# Side chains and strand pairing: a minibinder against Archaeoglobus Nmd3

A lone phenylalanine sits between an aspartate and a glutamate on a strand of our target, the Nmd3 N-terminal domain-containing protein from Archaeoglobus. It is the only aromatic residue in a largely acidic site, built from this strand, a helix and adjoining loops.

Target sequence: MKANSVKHPAIIQLRGEVGDRVEEVLKIVEKTCSDFEVENDDGVNIYVSDVNEARKVISKIKRVARVSVKMSTKYAGLRRGRVRTLFVYCVRFGYDN

Starting minibinder, 82 residues: NARKVKENPLKILVRKLKELRRLEKETGKKLRIVFRPPKYPYVDEKGERRVRKDLWIFDDKGRLIEHYYSERLLEEEEAEEQ

Here is the predicted structure of the unmutated complex.
């Protein structure tokens, strides 16, 4: 069937013991996402326009760091009569035994 | 005005994020850093492939404070990503 053309935005929130891993994460984002914006607001927030790209980033983060991930959603308006959802992924670093 | 740089603007972004955490604790002022790299390669007048990246830094009121850009060879960008 035809592919869905609606892109859902996402926020990747870096929380906890992030330390120097910020650079490693941003390199992953740069390689994975077509664009992104970064905000420093009680931690690092990374805005991407395509949640599928955000999910790939999170998968790659999990391969190099121990993290917990919590997801939530918010209404992000309408585009051409289709609902857009904002996906918020809180990625918390410092999950060690 | 835009400042052309030779280094990868991502490195500048990382340094700015570290600086903001320190400055927020000392002054209470907040800054918003927005990084939007246009990552498509283009061919320059000598036929070499280059990648343009832009880093825009805004304050919390949306005013542009700093703008950096690079036009590095694609080969250099790919080698650095290792």

All structures and all gains or losses in binding described here are computed predictions, unconfirmed by experiment.

At the start, the binder's first helix lays L10, L13, V14 and L17 against target E23, L26, K27 and V38. Its first strand places F35 and P37 on that phenylalanine, target F36, while lysines and arginines meet the surrounding carboxylates. Each mutant is made from, and compared with, the baseline: the best design so far. Residues belong to the binder unless marked as the target's.

## L13W and I33R

L13W with I33R greatly underperforms the starting design in silico. Helix residue L13 originally rests on target L26, and strand residue I33 grazes target V38 and E39. The mutant cannot be placed reliably, so contacts cannot tell us whether either bulky replacement is responsible.

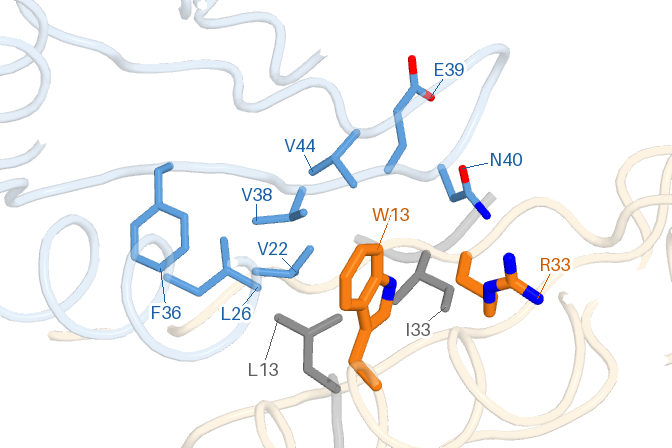
L13W and I33R, with old side chains in gray, new ones in orange, and target residues including L26, V38 and E39 in blue. Here and below, any dashes link polar atoms that lie close in one sampled model; a bond that most other predictions lack is treated as absent in the text.

## L17F and F35H

The pair L17F and F35H is inferior by the score. F17 reaches beyond target V38 to V22 and V44, and H35 keeps target F36 while adding target E30. Elsewhere, E24 loses its hydrogen bond to target N40, and R32 its salt bridge to target E37. These losses may outweigh the added packing.

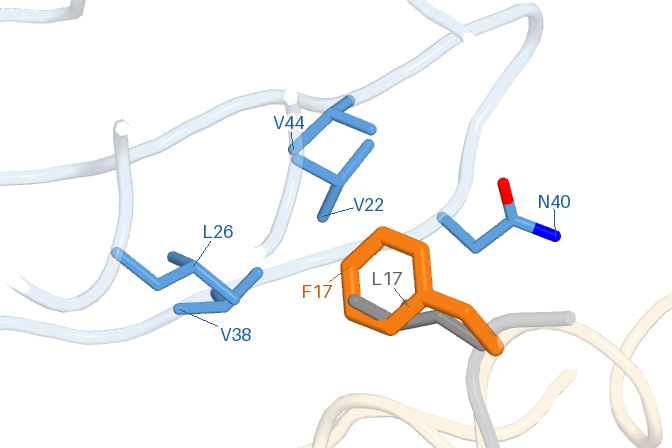
L17F beside target V22, V38 and V44.

## V34I and P37G

Together, V34I and P37G outperform the baseline in silico. The binder shifts, and G37 forms a main-chain hydrogen bond with target F36, where proline only packed. Position 34 trades packing on target E37 for slight contact with target V38 and E39. New links join N8 to target E30, the L31 backbone to target N40, and R32 to target E39, although some helix contacts go.

Proline lacks an amide hydrogen, so replacing it plausibly helps the strands pair, but neither change is tested alone. Both enter the baseline.

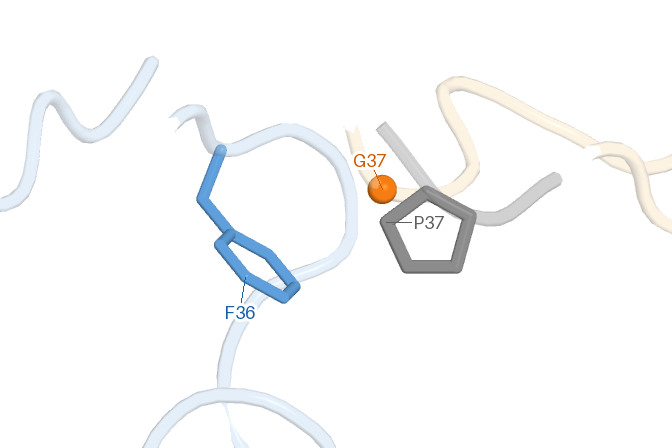
P37G next to target F36.

## L10F and L17R

Combining L10F with L17R gives a far inferior design by the score. F10 covers target L26 and E30 as leucine does. Position 17 moves from target V44 to target V22, and the L31 and I33 backbones lose hydrogen bonds to target N40. A charge among valines is a likely cost, though F10 may contribute.

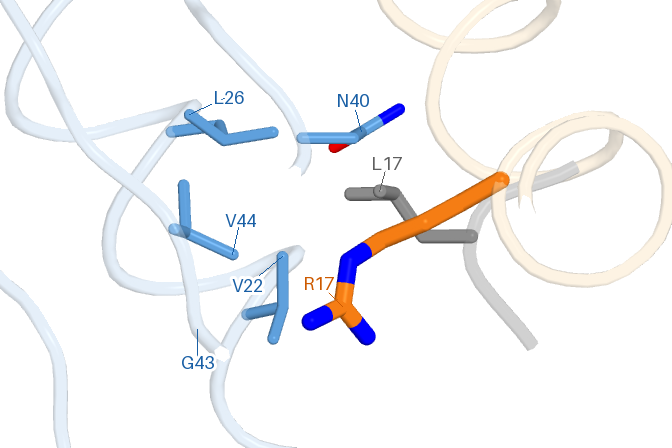
L17R with target V22, N40 and V44.

## V14A and L17T

The V14A and L17T mutant underperforms badly in silico. In the baseline, V14 lies against target E23 and L17 against target V44. Shrinking both may deprive the helix of nonpolar support, but no dependable arrangement of the complex emerges to check this.

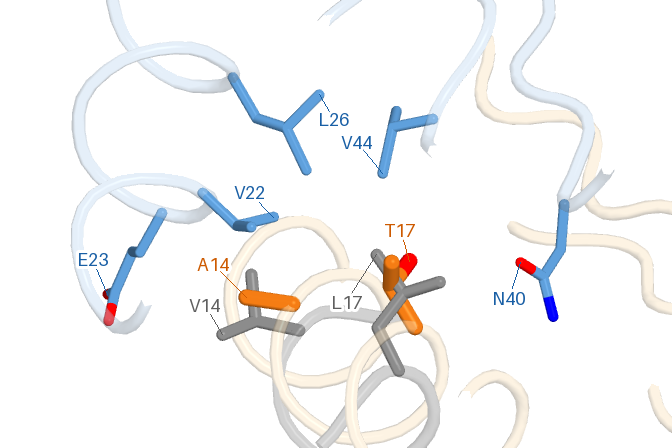
V14A and L17T near target E23, L26 and V44.

## K30Y

By the score, K30Y is inferior. Neither lysine nor tyrosine at this loop position keeps a consistent contact with the target, and L20 gains packing on target N40. The contacts leave the decline unexplained.

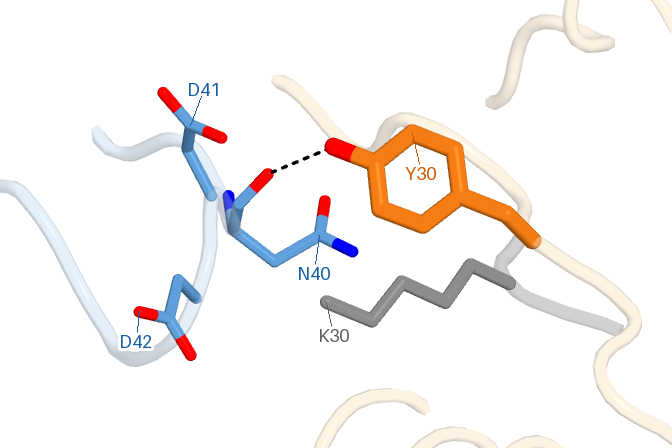
K30Y near target N40, D41 and D42.

## L20R and K53M

L20R plus K53M underperforms in silico. Where L20 only brushes target N40, arginine packs against it and hydrogen-bonds to both it and the backbone of target D41. On the second strand, however, M53 gives up the salt bridge to target E30, perhaps costing more than arginine brings.

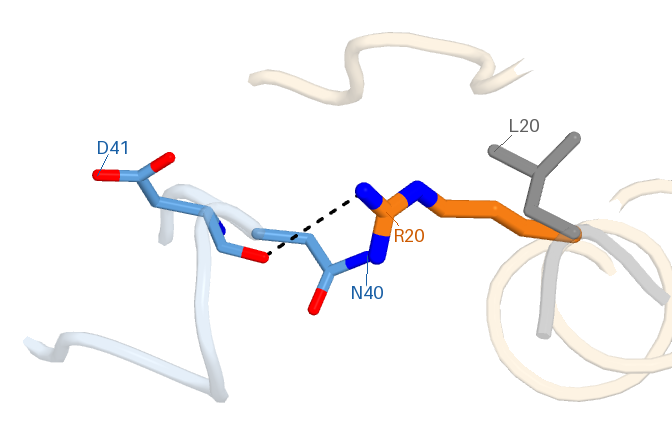
L20R beside target N40 and D41.

## K53H

On its own, K53H is inferior by the score. Histidine, shorter and mostly neutral, scarcely reaches target E30, and the salt bridge disappears. This isolated change supports the inference that position 53 benefits from a long, positive side chain.

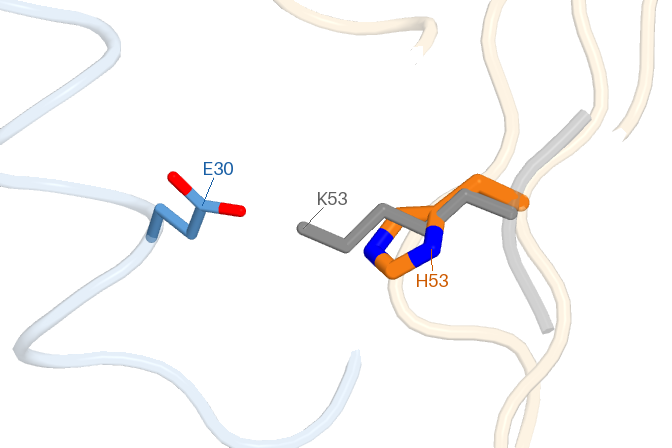
K53H and target E30.

## L17S

L17S underperforms by a wide margin in silico. Serine loses leucine's hold on target V44, L13 leaves target L26, and the L31 and I33 backbones lose bonds to target N40. A new salt bridge from K30 to target D42 does not compensate. Leucine seems to anchor both the helix and the nearby strand, consistent with the declines in mutants carrying phenylalanine, arginine or threonine here.

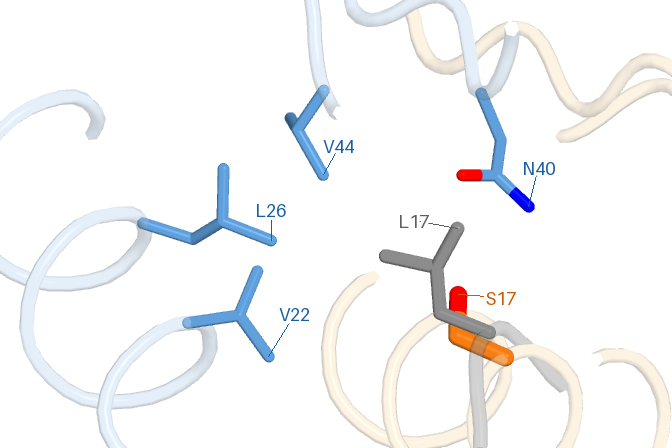
L17S with target V22, L26, N40 and V44.

## I33L

I33L proves superior by the score and joins the baseline. Both isomers pack against target N40 and bond to it through the backbone, while the mutant loses L13's contact with target L26. The contacts do not explain the gain, though branching farther from the backbone may fit more comfortably.

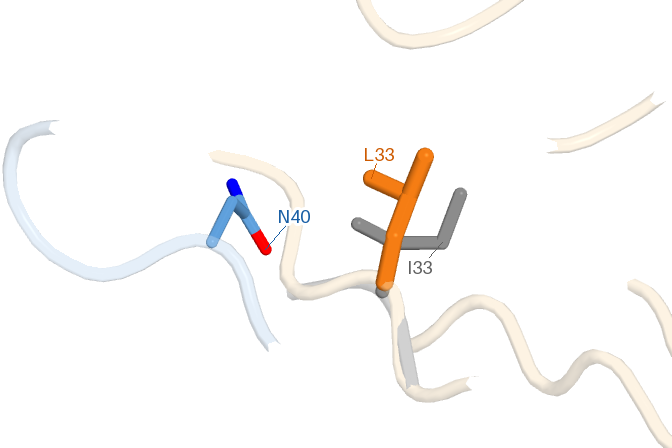
I33L beside target N40.

## K18G and R32Q

With K18G and R32Q, the design underperforms in silico. Glycine removes a salt bridge to target E23, and L17 slips off target V44. Loop position 32 makes only glancing contact before and after. Lost charge or a more flexible helix could be responsible, but the two changes cannot be separated.

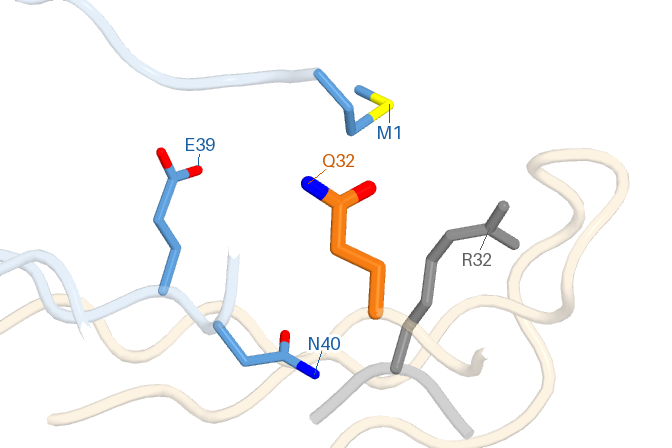
R32Q near target M1, E39 and N40.

## L33G

The score rates L33G inferior. The binder shifts, and position 33 pairs its backbone with target V38 in place of target N40. F35 loses its own backbone bond and packing with target V38. The leucine side chain may therefore help keep the strands in register.

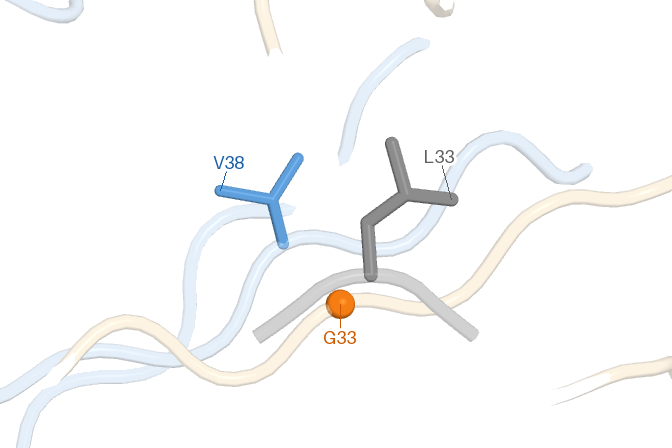
L33G at target V38, with the old binder overlaid on the new pose.

## L33T and I34V

L33T with I34V strongly underperforms in silico. T33 retains main-chain pairing with target N40 but loses the packing and further hydrogen bonding there. V34 no longer rests on target E37, and L17 leaves target V44. Smaller side chains may support this strand poorly, although each change's share is unknown.

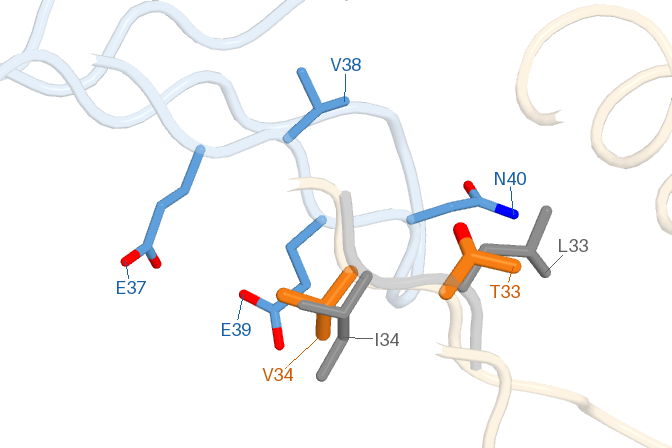
L33T and I34V along target E37, V38, E39 and N40.

## R36D

The charge reversal R36D is inferior by the score. Arginine lies against target E37, whereas aspartate sits near the like charge of target D35. Repulsion from this acidic strand is the likely explanation.

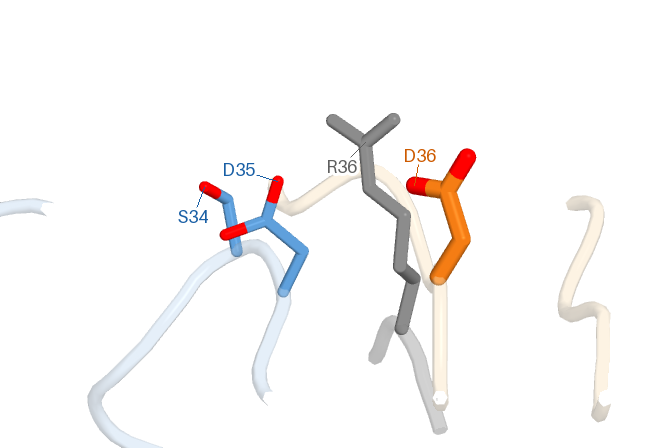
R36D near target S34 and D35, with the old binder overlaid on the new pose.

## I34E

In silico, I34E underperforms. Glutamate still packs against target E37 but brings a negative charge beside it. The binder shifts, breaking L33's backbone bonds to target N40 and N8's bond to target E30. Again, repulsion is a reasonable inference.

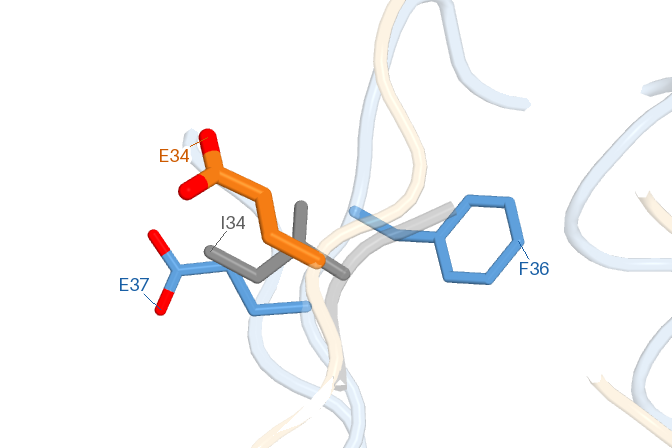
I34E near target F36 and E37, with the old binder overlaid on the new pose.

## G37L

G37L outperforms the baseline in silico and is carried forward. Leucine keeps the main-chain bond to target F36 and adds packing against that residue, apparently combining what glycine and proline each offer. Elsewhere, L10, K11 and L13 regain target K27, E23 and L26, respectively. L17 leaves target V44, K18 loses its salt bridge, and L33 loses main-chain pairing with target N40.

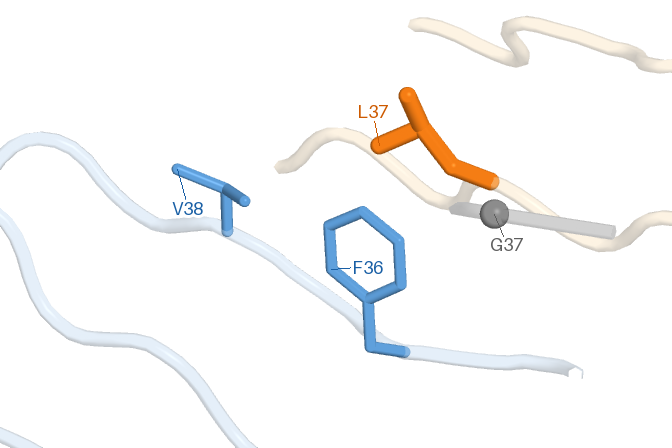
G37L beside target F36 and V38.

## R32K

R32K is about level with the baseline by the score and is not retained. Lysine preserves the salt bridge to target E39 and packs against it, while K30 loses contact with target D41. Either positive side chain appears adequate here.

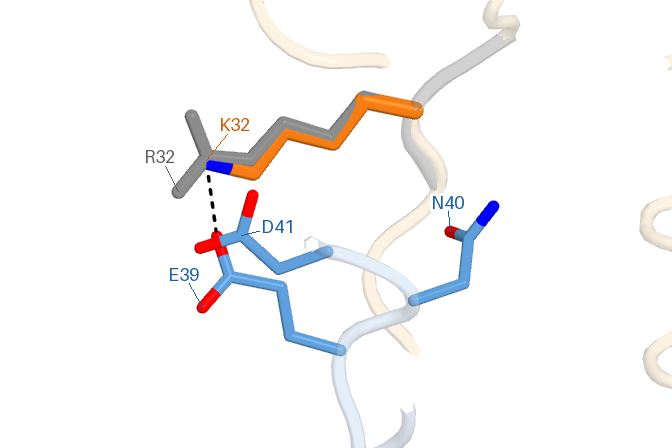
R32K near target E39, N40 and D41.

## The design with I33L, V34I and P37L

The best design is the G37L mutant, which differs from the start by I33L, V34I and P37L. It is far superior to the start by the score, and its interface is predicted with confidence.

Final sequence: NARKVKENPLKILVRKLKELRRLEKETGKKLRLIFRLPKYPYVDEKGERRVRKDLWIFDDKGRLIEHYYSERLLEEEEAEEQ

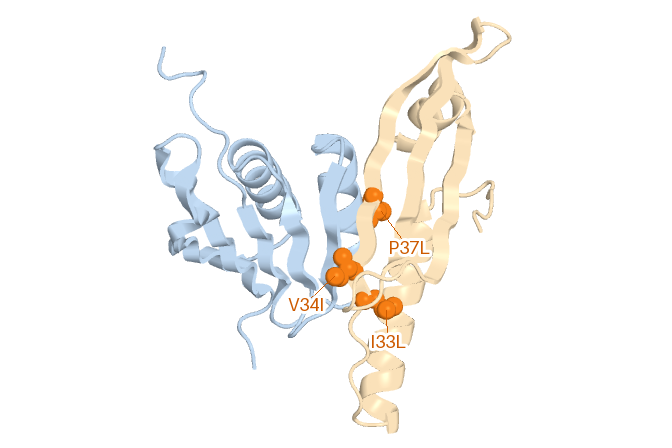
The final complex, with the target pale blue, the binder pale orange, and the side chains of I33L, V34I and P37L as orange spheres.

## What this target wants from a binder

The predictions favor a binder strand that pairs with the target's, with main-chain bonds from F35, L37 and K39 to target V38, F36 and S34, respectively. Leucine is preferred at 37, where it offers both an amide hydrogen and nonpolar packing, and at 33, beside target N40. Isoleucine at 34 is compatible, though its own benefit is never isolated.

On the helix, nonpolar L10, L13 and V14 cover the target's helix. The predictions also favor keeping leucine at 17, even though its packing on target V44 is absent from the final model. Positive side chains suit the acidic surroundings: K53 at target E30, R36 at target D35, and arginine or lysine at 32 for target E39.

The predictions argue against acids at 34 and 36, glycine at 33, a small polar residue at 17, loss of the charge at 53, and probably proline at 37. Added contacts alone do not ensure better predicted binding, especially when strand pairing or a salt bridge is lost in exchange.